Scientist: The target is a Mn-dependent transcriptional regulator from unclassified Candidatus Bathyarchaeota.

Target sequence: MSSETVENYLETIYLISKRKGYARVSDISTALKVKAPTVTEMVQKLADRGLVRYERYKRDIRLTSKGEEKAKRVIERHRILKAFLQVLGVSEEVAEEDACRIEHYIHPETLERLSKFIEFVQKAPKSPKWLEHFRYFCEKGEHPPCEK

Starting minibinder: MTPREQLAAMIDRILELIAHYEKMVGEGQPPQLLAKHLLRLYGGVLDLEEEAKADPSVSPEYLRLVETVLDAIEDGKFDPRTGLRIMREVRAM

A model of the two together, with the target as the first chain:
């Protein structure tokens, strides 16, 4: 099973559980548009991997600590990617869309550097000059004139 | 920023997400992307509910309206035009 599929299930279970305390197969089926038998099979596989607790008698699905940590990392990857795209000048709507498309496939090294880059930009006391020059380049296709 | 200004900012972001979801539906975007966007919207509204519950100035009607949106998403019955109307009403409270 793909890491994207695993991460989508964990994020879904996390968000539903945050409100309801647990998730049910029907909740996941609705959220992911996946048929209930397929959801049941996947939940069992996640349980076998120590990522969820699934008590078939009670039908409650809950994240383990390991599963919850993994779900939170997926959410954080989305935030970092969206923030990076917005720094580049991508609109919020497109940045949201593309972050969703990318977030499951990015290597930890790339994500770590993106996280540091966003921190670097955010800790600047005012709009960085290099970013203003980049925005000018995006509009004009050339670097800004010398300021002398 | 005051707690009410924070709630208002959260609502403004939710309104943008709903408007974007409506646009994606109209563009015929793939069902998987629609579902992921709706899940992000759900997470955002859930964050709003949590913050609103902690704010003593928030009325029970405010929370009922927010919960209506959460329920609609959970039930697979979310309509973005209805969602926009509800969240604009919440914004004005």
């Amino acid at each position: 099973m793909s890491s994207e599929t695993v991460e989508n299930y964990l994020e879904t279970i996390y968000l539903i559980s945050k409100r309801k305390g647990y998730a049910r197969v029907s909740d996941i089926s609705t959220a992911l548009k996946v048929k209930a038998p397929t959801v049941t099979e996947m939940v069992q596989k996640l349980a076998d991997r120590g990522l969820v607790r699934y008590e078939r008698y009670k039908r409650d699905i809950r994240l383990t600590s390991k599963g919850e940590e993994k779900a939170k990392r997926v959410i954080e990857r989305h935030r970092i990617l969206k923030a990076f795209l917005q720094v580049l000048g991508v609109s919020e709507e497109v940045a949201e869309e593309d972050a969703c498309r990318i977030e499951h496939y990015i290597h930890p090294e790339t994500l770590e550097r993106l996280s540091k880059f966003i921190e670097f930009v955010q800790k600047a006391p005012k709009s960085p000059k290099w970013l203003e020059h980049f925005r000018y380049f995006c509009e004009k296709g050339e670097h800004p004139p010398c300021e002398k | 920023m005051t707690p009410r200004e924070q709630l208002a900012a959260m609502i403004d972001r939710i309104l943008e997400l709903i408007a974007h979801y409506e646009k994606m539906v109209g563009e015929g975007q793939p069902p998987q992307l629609l579902a992921k966007h709706l899940l992000r919207l759900y997470g955002g509204v859930l964050d709003l509910e949590e913050e609103a519950k902690a704010d003593p100035s928030v009325s029970p009607e405010y929370l009922r309206l927010v919960e209506t949106v959460l329920d609609a998403i959970e039930d697979g019955k979310f309509d973005p035009r209805t969602g926009l109307r509800i969240m604009r009403e919440v914004r004005a409270m």

Colleague: The structures and binding effects here, however plausible, are computed rather than measured.

Scientist: Is the binder's Ala9Arg replacement predicted to strengthen or weaken binding?

Colleague: Neither; predicted binding stays about the same. Position 9, in helix 1, makes no lasting contact with the target as alanine or arginine. The starting design remains the parent, on which variants are built.

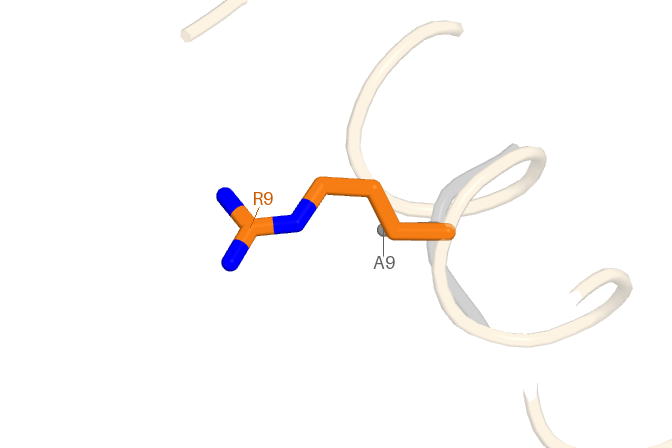
Ala9Arg, with the old side chain gray and the new one orange; target residues, blue in close-ups, are too distant to appear. Throughout, dashed lines are the polar contacts of just the one model drawn; the text counts only contacts that most of the models share.

Scientist: Rate Lys36Arg/Arg40Lys as positive, negative or null for affinity.

Colleague: Null, by prediction. Both helix 2 positions keep their salt bridges, 36 to target Glu103 and 40 to Glu11 and Glu103, although their hydrogen bonds change. Either positively charged side chain seems to serve near these acids.

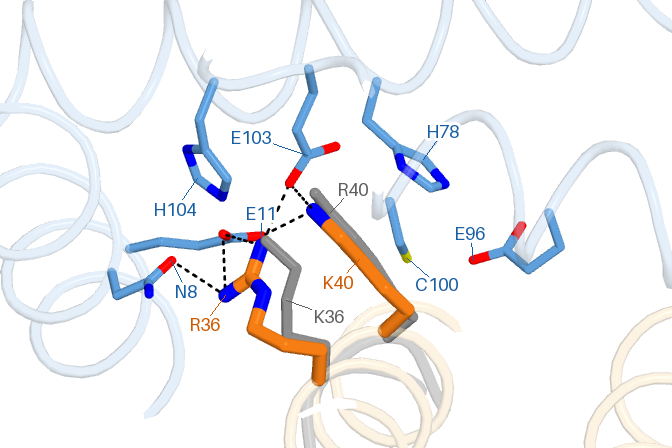
Lys36Arg/Arg40Lys, with target Asn8, Glu11, His78, Cys100, Glu103 and His104.

Scientist: Should Glu16Arg/Gly44His bind worse than the parent?

Colleague: No, it is predicted to bind better, and it becomes the parent. In helix 1, Arg16 turns a like-charge pairing with target Glu92 into a salt bridge. In helix 2, His44 hydrogen-bonds to target Glu96, where glycine had no partner. Binder Arg13 also gains a bridge to target Glu92, and binder His20 a hydrogen bond to target Glu97. Either replacement could be responsible.

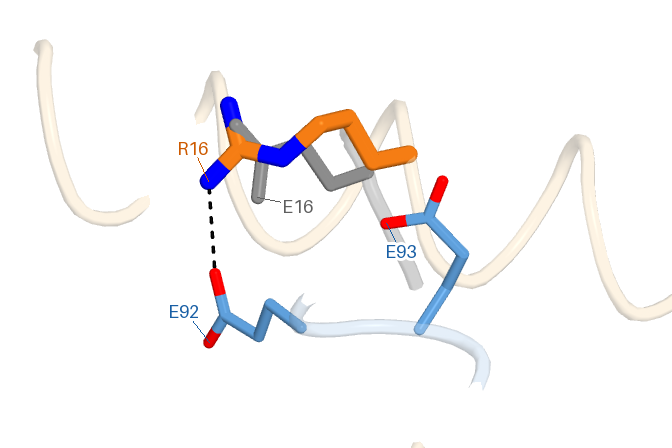
Glu16Arg, with target Glu92 and Glu93.

Scientist: Tell me plainly whether His44Ser helps or harms binding.

Colleague: Neither, really, in the predictions. Serine loses the hydrogen bond to target Glu96, and binder Arg13 loses its bridge to target Glu92. Both seem dispensable, which suggests Arg16 supplies much of the previous gain. The parent keeps His44.

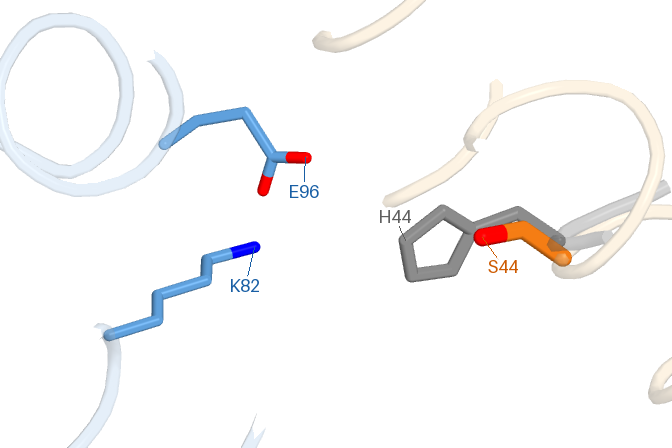
His44Ser, with target Lys82 and Glu96.

Scientist: If Lys36Gln/His44Arg were built, would it beat the parent?

Colleague: Probably not; it is predicted to fall far short. Gln36 gives up lysine's salt bridge to target Glu103 and hydrogen bond to His104. Arg44 loses the bond to target Glu96 and brings positive charge near target Lys82. Both changes look unfavorable, but their costs can't be separated.

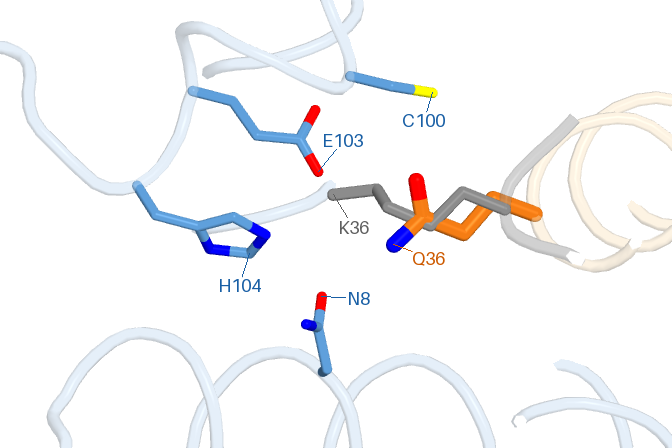
Lys36Gln, with target Asn8, Cys100, Glu103 and His104.

Scientist: Does Arg16Gln/Arg40Tyr leave binding intact?

Colleague: No, it severely impairs predicted binding. Gln16 only grazes target Glu92. Tyr40 still rests against target His78 and Cys100, but offers Glu11 and Glu103 hydrogen bonds in place of salt bridges. Removing two positive charges from opposite these acids is the likely cause, though each one's share is unknown.

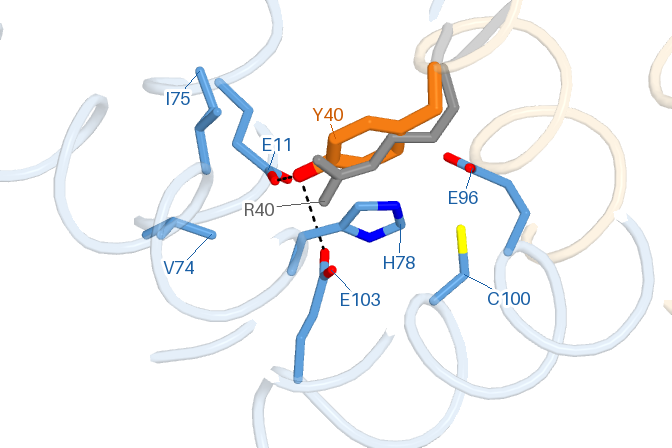
Arg40Tyr, with target residues including Glu11, His78, Cys100 and Glu103.

Scientist: Is Gln29His predicted to strengthen or weaken binding?

Colleague: Neither; predicted binding hardly moves. This loop glutamine has no persistent target contact in the parent, and histidine only brushes target Glu97, so little is lost or gained.

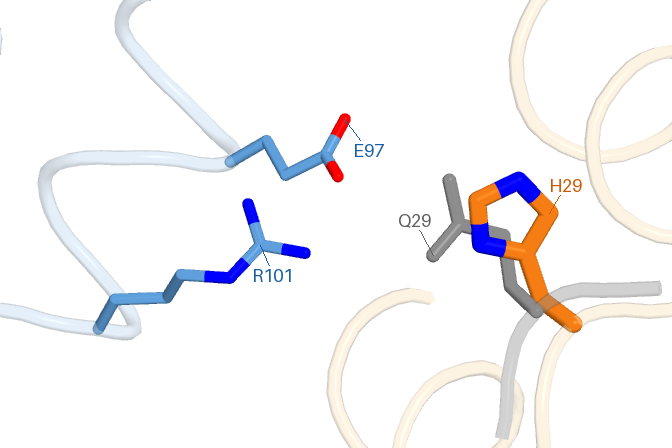
Gln29His, with target Glu97 and Arg101.

Scientist: Is Arg13Ser positive, negative or null for affinity?

Colleague: Positive, as modelled, and Ser13 joins the parent. Arg13, in helix 1, bridges to target Glu92 but also lies near the positive target Lys82. The short, neutral serine hydrogen-bonds to Glu92, plausibly keeping a useful partner while shedding the repulsion.

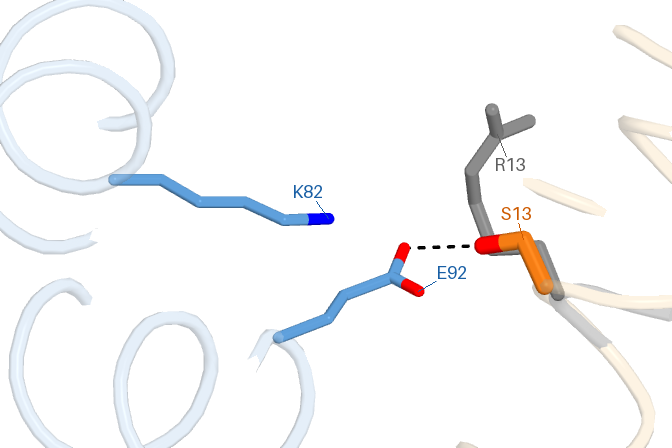
Arg13Ser, with target Lys82 and Glu92.

Scientist: Should Asp75Glu bind worse than this parent?

Colleague: No, it is expected to bind about as well. Either acid at this helix 3 position only skims target Thr30. Binder Lys36 gains a hydrogen bond to the backbone of target Cys100, without evident benefit.

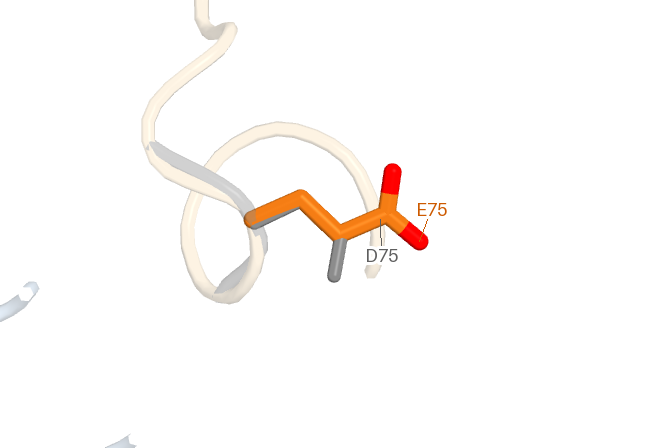
Asp75Glu, with no target residue near enough to show.

Scientist: Does Asp47Gln help or harm?

Colleague: Neither, according to the predictions. Asp47 in helix 2 forms a salt bridge with target Lys18, and glutamine loses that contact. Water may compete well for these charges, leaving the bridge with little net value.

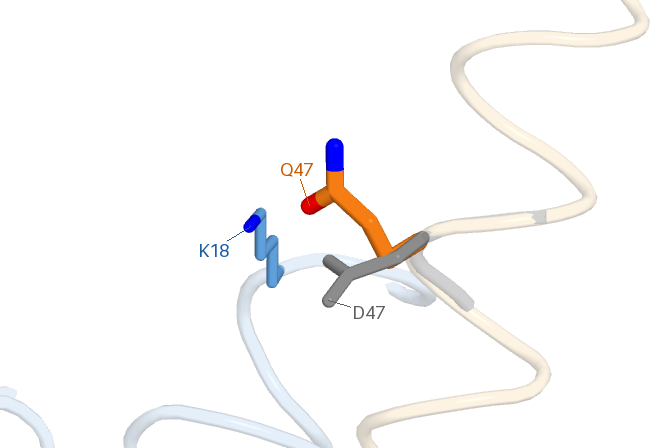
Asp47Gln, with target Lys18.

Scientist: Would Leu39Asn, once built, outdo the parent?

Colleague: Probably not; its predicted binding is weaker. Leu39 in helix 2 nestles against target Glu11, Thr12 and Leu15. Asparagine trades that packing for a hydrogen bond to Thr12, and binder Tyr42 loses contact with target Ile16. The polar bond apparently can't repay the loss of buried nonpolar surface.

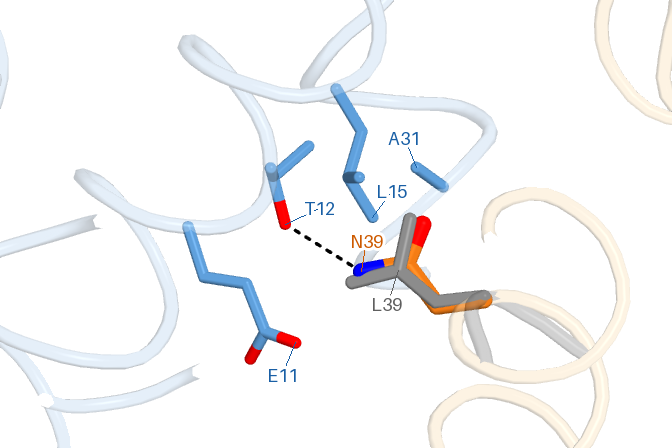
Leu39Asn, with target Glu11, Thr12, Leu15 and Ala31.

Scientist: Does Met24Leu/Pro31Ala leave binding intact?

Colleague: Yes, predicted binding is essentially untouched. Before and after, position 24 in helix 1 only grazes target Glu97, as position 31 in helix 2 does target Lys33. Binder Tyr42 again leaves target Ile16, this time at no apparent cost.

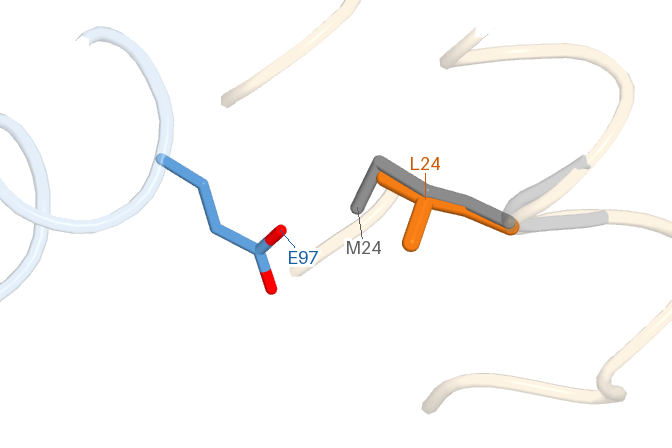
Met24Leu, with target Glu97.

Scientist: Is Asp71Glu expected to strengthen or weaken binding?

Colleague: Neither; computed binding is much the same. Both acids bridge from helix 3 to target Arg19. Binder Glu67 loses its own bridge to that arginine, while binder Lys36 gains one to target Glu11.

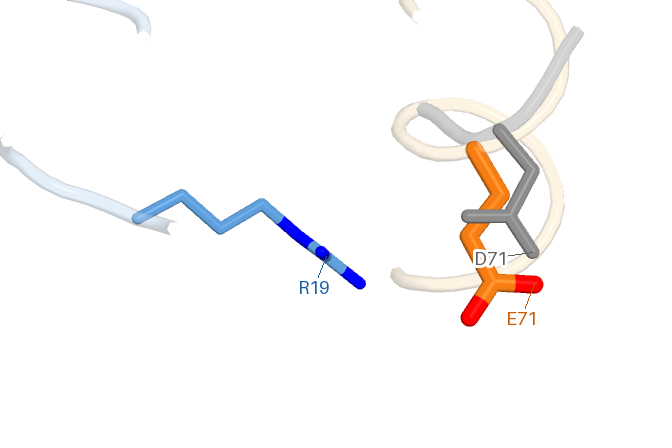
Asp71Glu, with target Arg19.

Scientist: Rate Asp75Ser for affinity: positive, negative or null.

Colleague: Null is the prediction. Serine, like aspartate, scarcely reaches target Thr30. Given the glutamate variant too, neither length nor charge seems to matter much here.

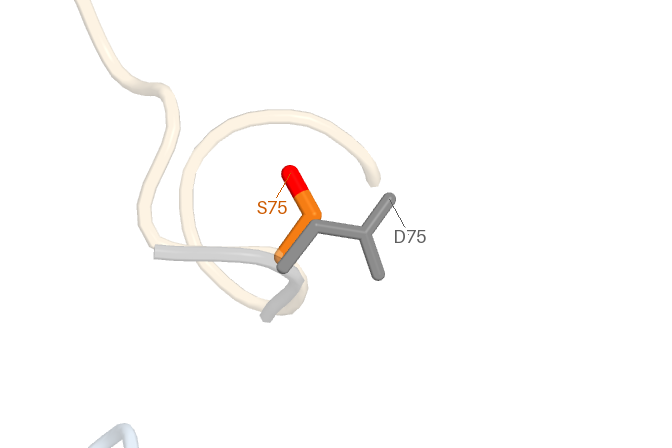
Asp75Ser, with no target residue in drawing range.

Scientist: Should we expect Tyr42Leu to bind worse than the parent?

Colleague: Yes, far worse in the predictions. Tyr42 in helix 2 lies against target Leu15 and Ile16, whereas leucine makes only glancing contact with Leu15. Being hydrophobic is apparently insufficient; this patch may need the reach and broad face of a ring. New packing between binder Leu46 and target Lys18 doesn't compensate.

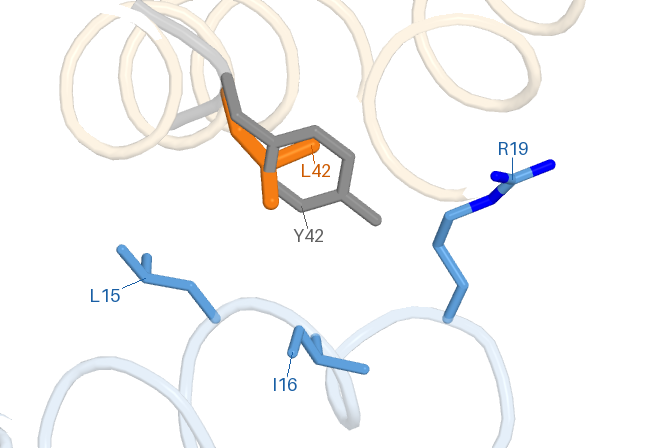
Tyr42Leu, with target Leu15, Ile16 and Arg19.

Scientist: Plainly, does His37Phe help or harm?

Colleague: It helps predicted binding, so Phe37 enters the parent. Histidine at this helix 2 position hardly meets target Glu96, while phenylalanine packs against Glu96, Glu97 and Cys100. The nonpolar ring probably suits the cysteine and the glutamates' carbon stems. Elsewhere, binder Gln29 and Arg40 gain hydrogen bonds to target Arg101 and His78, respectively.

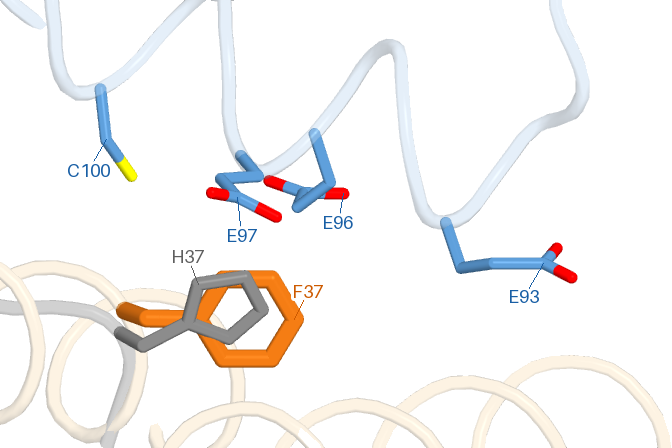
His37Phe, with target Glu93, Glu96, Glu97 and Cys100.

Scientist: Assuming Leu17Ile/Tyr42Phe were built, would it beat that parent?

Colleague: Probably not; they are predicted to be even. Ile17 in helix 1 keeps leucine's packing against target Glu93 and Glu96 and adds Glu92. Phe42 holds on to target Leu15 and exchanges Ile16 for Arg19. Although two positions change, this fits the ring at 42 mattering more than its hydroxyl.

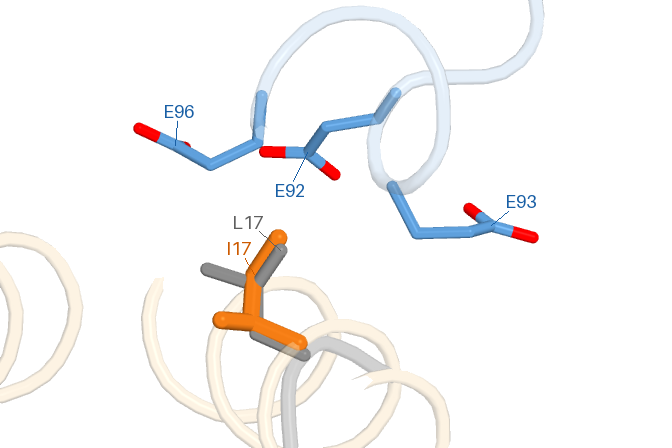
Leu17Ile, with target Glu92, Glu93 and Glu96.

Scientist: Does Pro31Glu leave binding intact?

Colleague: Yes, modelled binding is essentially unchanged. Proline has no stable target contact in this parent. Glutamate leans against target Lys33 but forms no salt bridge, which may be why the opposite charges bring no gain.

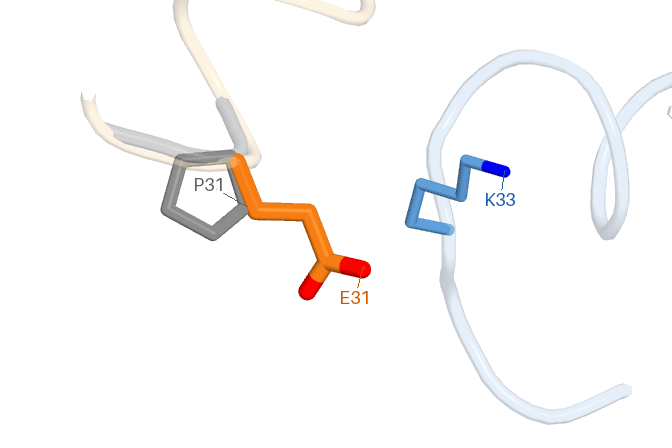
Pro31Glu, with target Lys33.

Scientist: Which design comes out best overall?

Colleague: The one carrying Arg13Ser/Glu16Arg/His37Phe/Gly44His. It is predicted to bind far better than the start, and its interface is modelled with confidence.

Its sequence: MTPREQLAAMIDSILRLIAHYEKMVGEGQPPQLLAKFLLRLYGHVLDLEEEAKADPSVSPEYLRLVETVLDAIEDGKFDPRTGLRIMREVRAM

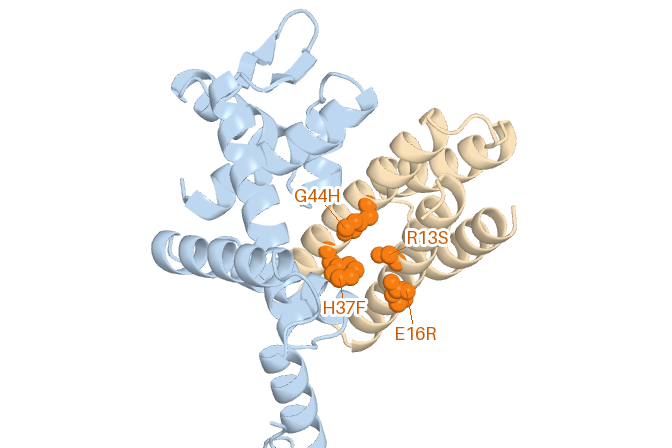
The whole final complex, with the target pale blue, the binder pale orange and the side chains that differ from the start as orange spheres.

Scientist: What does this target want from a binder?

Colleague: The predictions favor positive side chains facing its acids: arginine at binder position 16 for target Glu92, and lysine or arginine at 36 and 40 for target Glu103 and Glu11. That evidence comes from paired replacements, so individual contributions are uncertain. At binder position 13, near target Lys82, they prefer a small, neutral hydrogen-bonding residue.

They also favor close packing along the binder's helix 2: phenylalanine at 37 against target Glu96, Glu97 and Cys100, leucine at 39 against target Glu11, Thr12 and Leu15, and an aromatic ring at 42 over target Leu15. The replacements tried at binder positions 9, 24, 29, 31, 47, 71 and 75 make little predicted difference.

The predictions argue against neutralizing the binder's charges at 16, 36 and 40, placing arginine near target Lys82, trading the packing at binder position 39 for a polar contact, or removing the ring at 42.